# Nanobody mutations at the surface of a CatB-related O-acetyltransferase

The target is a CatB-related O-acetyltransferase from Negativicutes.

Target sequence, possibly one domain of the protein: MNNYISENDREIIIGNDVWIGAGCIIFEGVTIGDGAVVAAGSVITKDVPPYAVIGGVNRILKYRFSKDIIEKLLKIQWWNWDDEKIRENVVLMQDVEAFIAKNYNE

Starting nanobody, numbered sequentially rather than by an antibody scheme: QVQLVESGGGLVQPRGSLRLSCAASGFTVSSYKMSWYRQAPGKEREMVSTIYADMDITNYSDSVKGRFTISRDNAKNTVYLHMNSLKPEDTAVYYCNARWGGEDPWGQGTQVTVSS

Predicted complex (target, then binder):
């Protein structure tokens, strides 16, 4: 097996709970943060912050939640829970403040 | 030319405090994800804290949560790491990094030594 050096490889990293619309162009080496939404037809050439709604050419349109809620969601990382725990909380996830009140301990 | 310069390291007693600075030139710190990493002798470099582009969303490794605070001063184009309640296991070279999307710039590092 040839020794492959990967220091210059630039992969696209897509976080959890991400939605990407049709027809997007995403450059190599870009990370799409957890919870981000990439609007259809976007051209993304730099990292997308977590829970940002981005469109056009790297244009942040809004965030899905307030800063405080986003920081708590990033600590909870519900996407790492086992299936049973997710199932027990799926209805509550529709109400992010109630979800956080139940699951955030810090 | 893009450059990051760390400063503020030193020798400190346990439970002490330090403030590290990462002065950036050639780019605007608010436009990029900025992180502090550290590397202790014989260990891999590990993430300590991150402050995200645009909105000041922050994240911390479990080992420093509640003790360290990352912040950004856009007027000075500088990122800080306020370190409180320092422990001997915090001894490391601390590096500042910007997520540039190509060759990510790193500083040369600043040594933090917490006496045992």

All structures and outcomes here are computed predictions, not laboratory measurements.

## Positions across the CDR loops

The first candidate, Asp104Glu in the binder's CDR3, is predicted to leave binding about unchanged. Neither acidic side chain makes a steady contact with the target. Binder Asn59 loses its hydrogen bond to target Lys75 at no evident cost, and the starting design remains the incumbent.

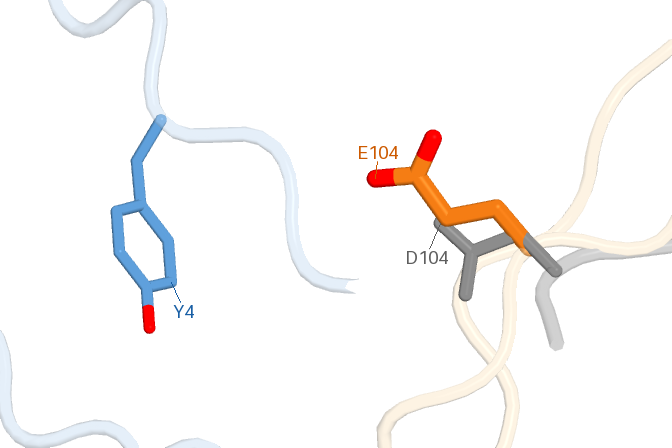
Asp104Glu near target Tyr4, with the old binder overlaid on the new pose, the old side chain gray, the new one orange and target residues blue. Only one of the repeated predictions is pictured each time, with dashes for its possible hydrogen bonds; some don't hold up in repeat predictions, and the text doesn't count them.

Ile57Tyr, in CDR2, is predicted to impair binding severely and is dropped. The isoleucine nestles among target Pro50, Tyr63 and Ile70, whereas the variant cannot be placed reliably. A tyrosine ring is probably too large for this hydrophobic recess.

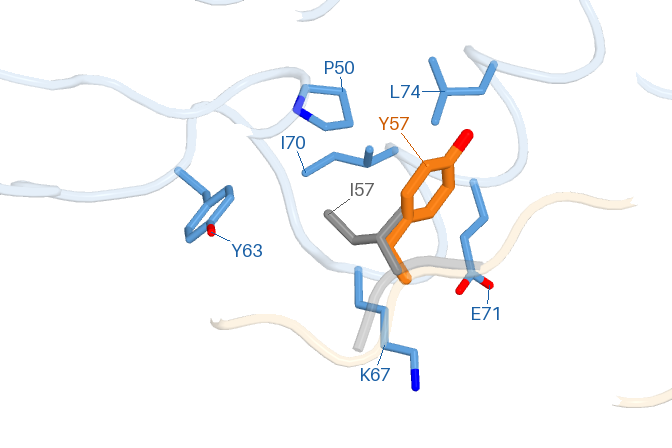
Ile57Tyr overlaid on the earlier pose, with target Pro50, Tyr63 and Ile70.

In CDR1, Lys33Thr is predicted to improve binding and becomes the incumbent. Neither residue touches the target steadily, so the effect seems indirect. The binder resettles: its Asn59 trades the hydrogen bond to target Lys75 for contact with Leu74, and its Asp104 approaches the similarly charged target Asp9. These changes do not clearly explain the gain.

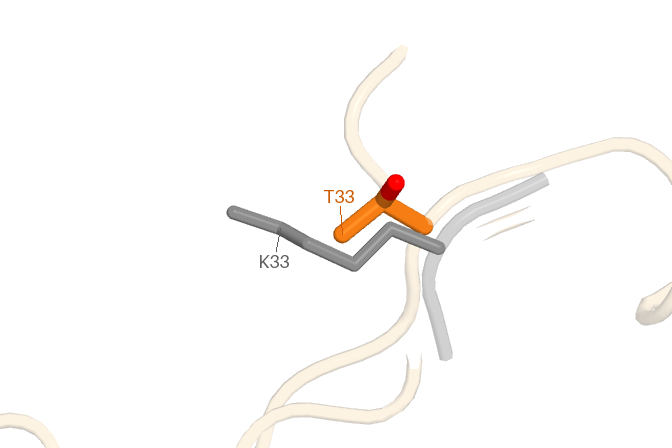
Lys33Thr, with no target residue near enough to draw.

Predicted binding stays about level with Met55Arg in CDR2, and the mutation is not retained. Like methionine, arginine lies against target Tyr63 and Lys67, and it adds a hydrogen bond to the Phe65 backbone. The pose moves and binder Asp104 leaves target Asp9, without a net benefit.

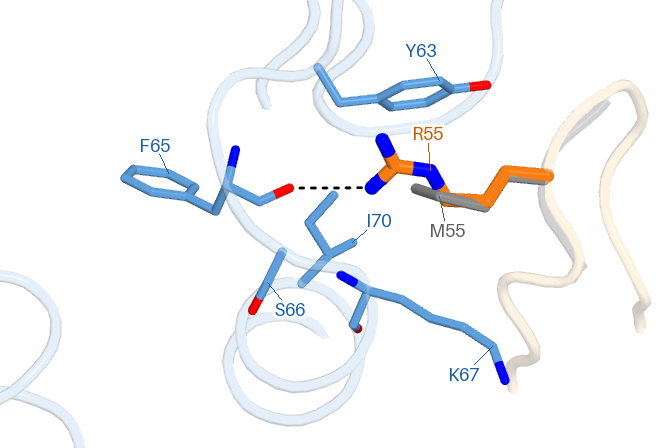
Met55Arg beside target Tyr63, Phe65 and Lys67.

## CDR3 near the target's N-terminus

Glu103Arg makes little difference to predicted binding. The glutamate rests on target Ile5, while the arginine only grazes Asp9, so the charge reversal yields no salt bridge. Binder Asn59 and Lys65 also lose contact with target Leu74 and Lys75, respectively. The incumbent stands.

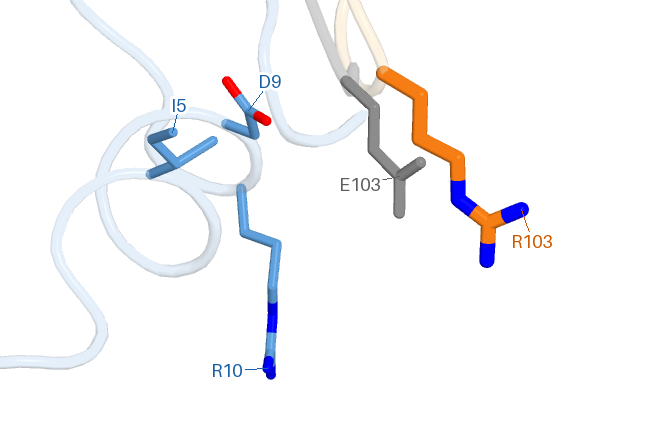
Glu103Arg near target Ile5, Asp9 and Arg10.

Glu103Thr is likewise predicted to be neutral and is set aside. Threonine preserves the contact with target Ile5, while those with Leu74 and Lys75 again lapse. Acidic, basic and uncharged residues fare alike, suggesting that position 103 contributes little.

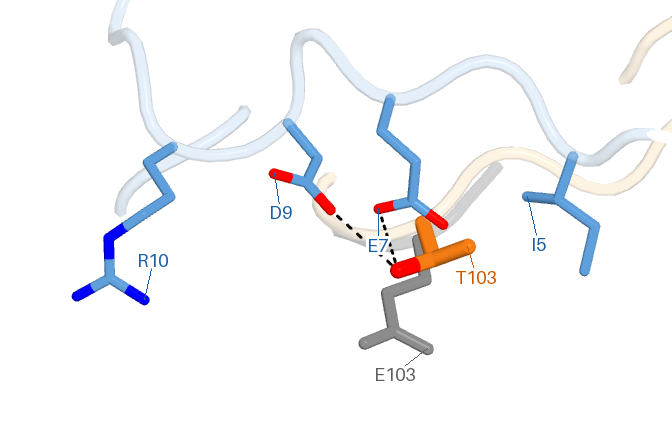
Glu103Thr near target Ile5, Glu7 and Asp9.

## CDR2 and the interface periphery

A large predicted loss of binding follows Asp54Ser, which is discarded. The aspartate contacts target Ile60 and Tyr63 and hydrogen-bonds to the latter. With serine, no dependable complex emerges, perhaps because the shorter, uncharged side chain cannot replace that anchor.

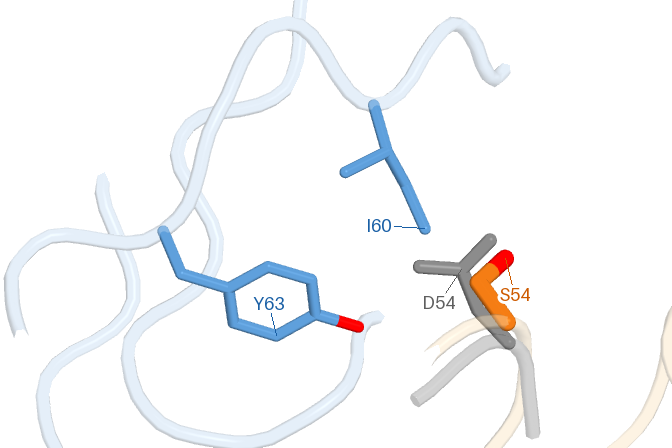
Asp54Ser beside target Ile60 and Tyr63.

Tyr52Trp is predicted to improve binding and joins Lys33Thr in the incumbent. Tyrosine reaches only target Pro50, whereas tryptophan covers Ile5, Gly33 and the loop from Asp47 to Pro50. The pose shifts, bringing CDR1 against target Lys46 and Asp47, with a backbone hydrogen bond from binder Ser31 to Lys46. In exchange, binder Ile57 leaves target Tyr63, and binder Thr58 loses its hydrogen bonds to target Glu71. The broad indole surface plausibly outweighs these losses.

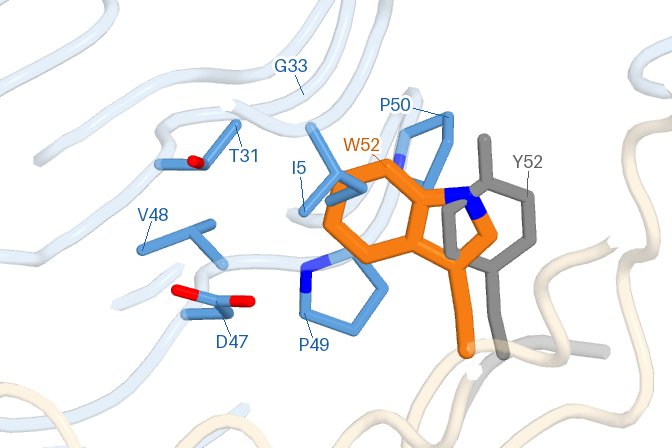
Tyr52Trp with target Ile5, Gly33 and Asp47 through Pro50.

Back in CDR3, Asp104Met is predicted to impair binding and is not kept. It removes the like-charge pairing with target Asp9, which might seem helpful, but methionine makes only a glancing contact there. The binder also moves, and its Ser31 loses the hydrogen bond to target Lys46, which may account for the decline.

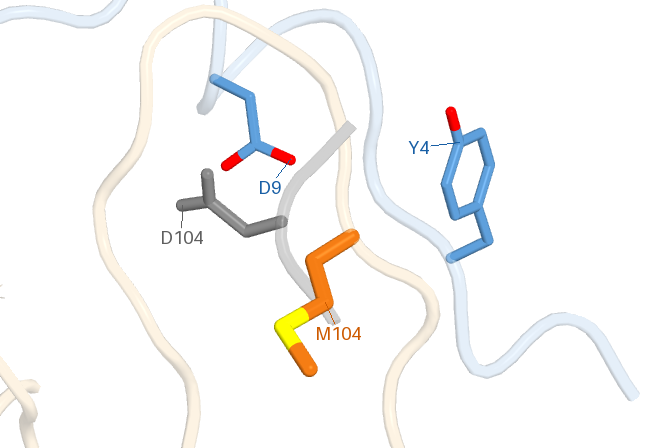
Asp104Met near target Tyr4 and Asp9.

Met55Arg, now tested alongside Trp52, is predicted to improve binding and is carried forward. Arginine keeps methionine's contacts with target Tyr63 and Lys67, hydrogen-bonds to the Phe65 backbone, and bonds through its own backbone to Lys67. As the pose shifts, binder Ile57 regains target Tyr63 and binder Thr58 regains Glu71, while the CDR1 contacts with Lys46 and Asp47 disappear. The earlier incumbent already had those CDR2 contacts, so their recovery may explain why the same mutation helps only here.

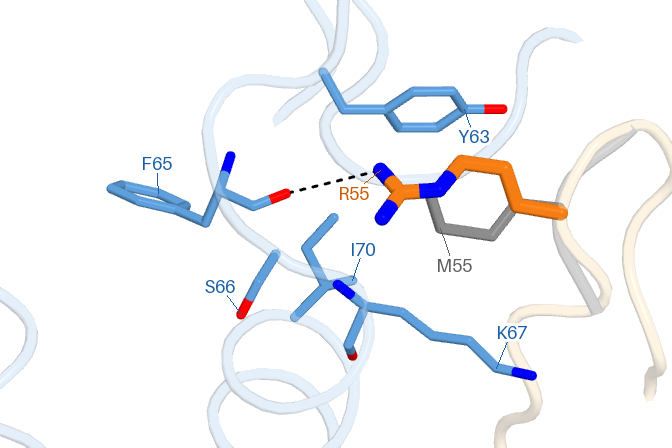
Met55Arg in the Trp52 background, beside target Tyr63, Phe65 and Lys67.

Trp52Phe is predicted to impair binding sharply, so tryptophan stays. In the incumbent, the indole spans target Val48, Pro49 and Pro50, but phenylalanine, like the original tyrosine, reaches only Pro50. The pose changes, and binder Arg99 loses its hydrogen bond to the target Gly29 backbone. Ring size appears to matter beyond aromatic character alone.

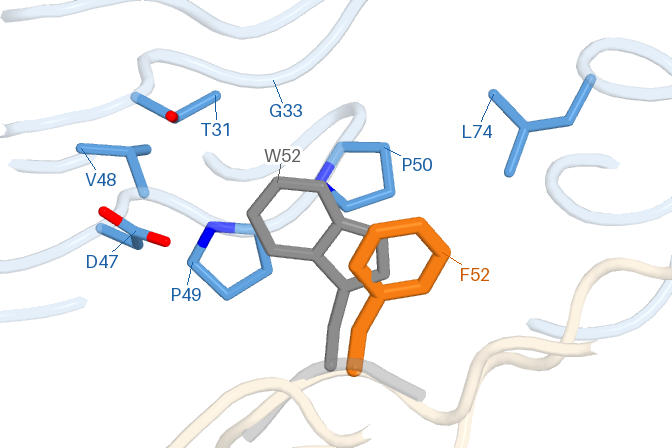
Trp52Phe beside target Val48, Pro49 and Pro50.

With Thr58Trp, predicted binding falls steeply, and the candidate is rejected. Threonine hydrogen-bonds to target Glu71 through both its backbone and its side chain. The variant has no trustworthy docked arrangement, plausibly because tryptophan removes the hydroxyl and crowds the target helix.

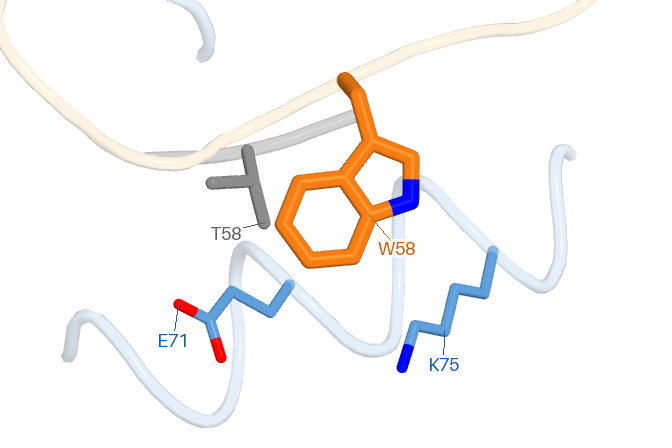
Thr58Trp near target Glu71 and Lys75.

## CDR3 and CDR2 against the target's loops and helix

Arg99Glu, in CDR3, is predicted to impair binding greatly and is not adopted. The arginine lies against target Asp47, forms a salt bridge with it, and hydrogen-bonds to Thr31 and the Gly29 backbone. The variant's placement is uncertain, but glutamate would lack those donor groups and set a negative charge beside Asp47.

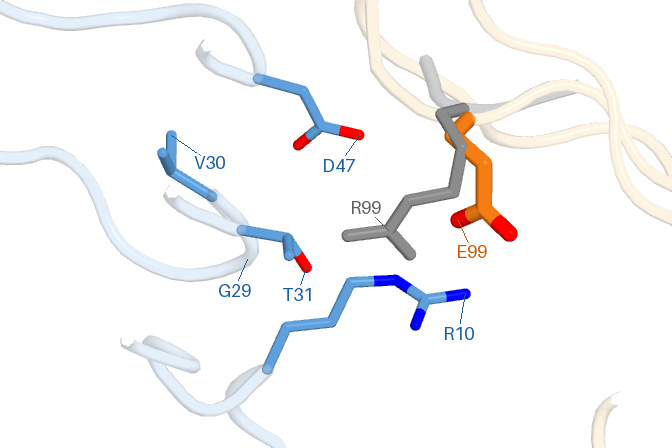
Arg99Glu overlaid on the earlier pose, with target Gly29, Thr31 and Asp47.

Ile57Lys also brings a severe predicted loss, leaving the incumbent in place. No convincing complex forms once isoleucine's contacts with target Pro50, Tyr63 and Ile70 are given up. Burying a charged amine among these residues is likely to be costly.

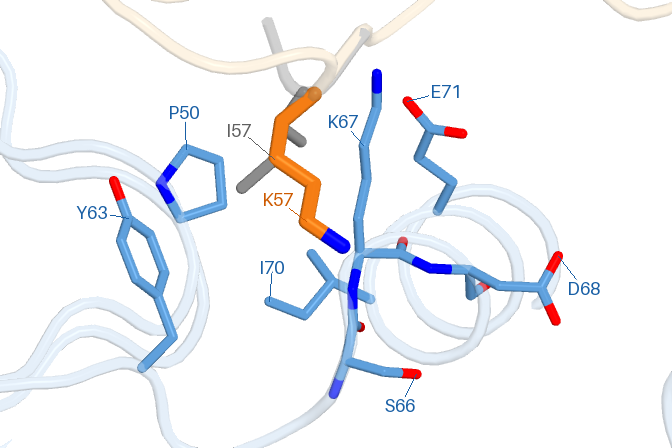
Ile57Lys overlaid on the earlier pose, with target Pro50, Tyr63 and Ile70.

Retested on the present incumbent, Asp54Ser is again predicted to impair binding heavily and is dropped. The variant still finds no reliable position. The intervening gains evidently cannot replace aspartate's contact with target Ile60 and hydrogen bond to Tyr63.

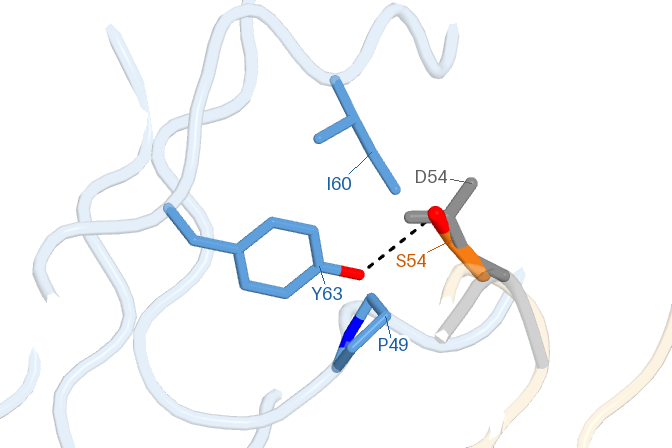
Asp54Ser near target Pro49, Ile60 and Tyr63.

For Arg99Pro, the predicted damage to binding is large, and arginine is retained. The variant yields no credible complex. Proline may distort CDR3, but like glutamate it cannot supply arginine's bonds to target Gly29, Thr31 and Asp47, which is the simpler shared explanation.

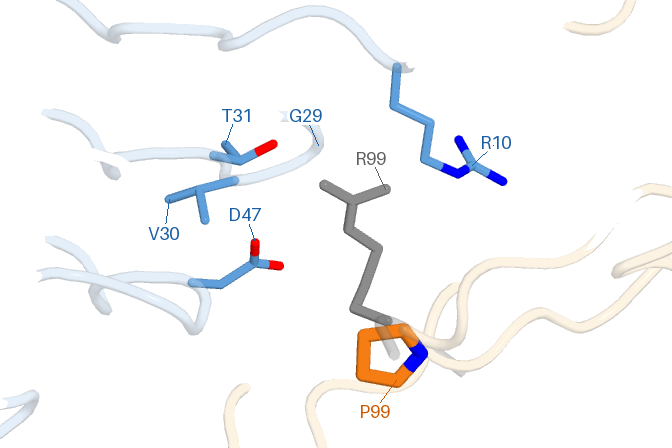
Arg99Pro overlaid on the earlier pose, with target Gly29, Thr31 and Asp47.

Thr58Met is predicted to impair binding, though less than tryptophan does, and the incumbent holds. The backbone hydrogen bond to target Glu71 survives, but the side-chain bond is lost. This suggests that the hydroxyl is useful in itself and that tryptophan's bulk carries a further penalty.

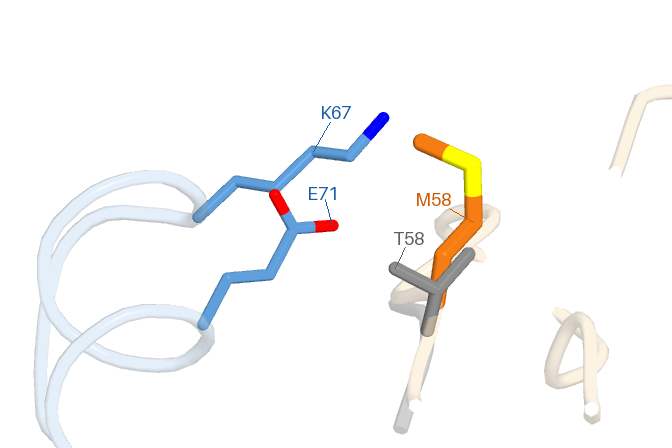
Thr58Met near target Lys67 and Glu71.

Ile57Asn is predicted to impair binding drastically and is discarded, with no well-defined pose. Asparagine is close to isoleucine in size, but its polar amide seems ill suited to target Pro50, Tyr63 and Ile70. Together with tyrosine and lysine, it points to a need for both compact shape and hydrophobicity.

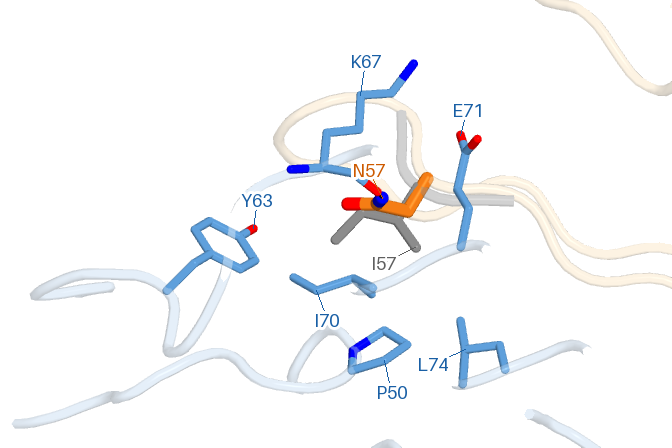
Ile57Asn among target Pro50, Tyr63, Ile70 and Leu74.

## The interface as a whole

The best design carries Lys33Thr+Tyr52Trp+Met55Arg. It is predicted to bind far better than the starting nanobody, although its modelled interface is only moderately confident.

Final sequence: QVQLVESGGGLVQPRGSLRLSCAASGFTVSSYTMSWYRQAPGKEREMVSTIWADRDITNYSDSVKGRFTISRDNAKNTVYLHMNSLKPEDTAVYYCNARWGGEDPWGQGTQVTVSS

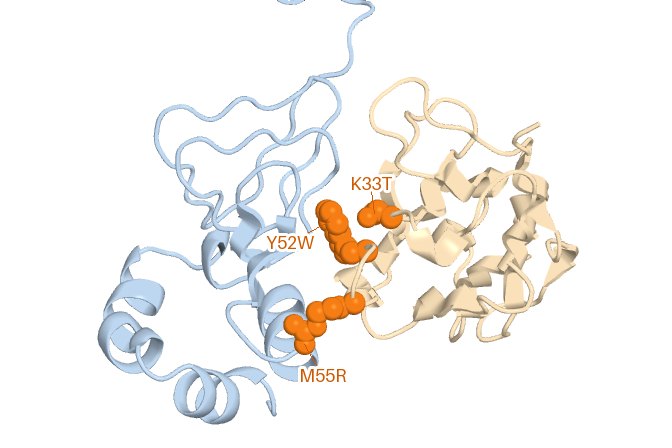
The final complex, with the target pale blue, the binder pale orange and the mutated side chains as orange spheres.

The predictions favor an interface carried by CDR2 and by Arg99 of CDR3. Binder position 52 wants tryptophan's broad ring over target Val48 to Pro50, and position 57 wants a compact hydrophobic residue, isoleucine, among target Pro50, Tyr63 and Ile70. Around these, the favored polar partners are binder Asp54 for target Tyr63, Thr58 for target Glu71, and Arg99 for target Gly29, Thr31 and Asp47.

With Trp52 present, the predictions also favor arginine at binder position 55, where it reaches the target Phe65 backbone. Threonine is preferred to lysine at 33, apparently indirectly, while position 103 tolerates varied side chains.

The changes to avoid, on these predictions, are smaller rings at binder position 52, serine at 54, bulky, charged or polar residues at 57, large residues lacking the hydroxyl at 58, and loss of arginine at 99. Methionine at 104 is also disfavored, even though it removes an apparent charge repulsion.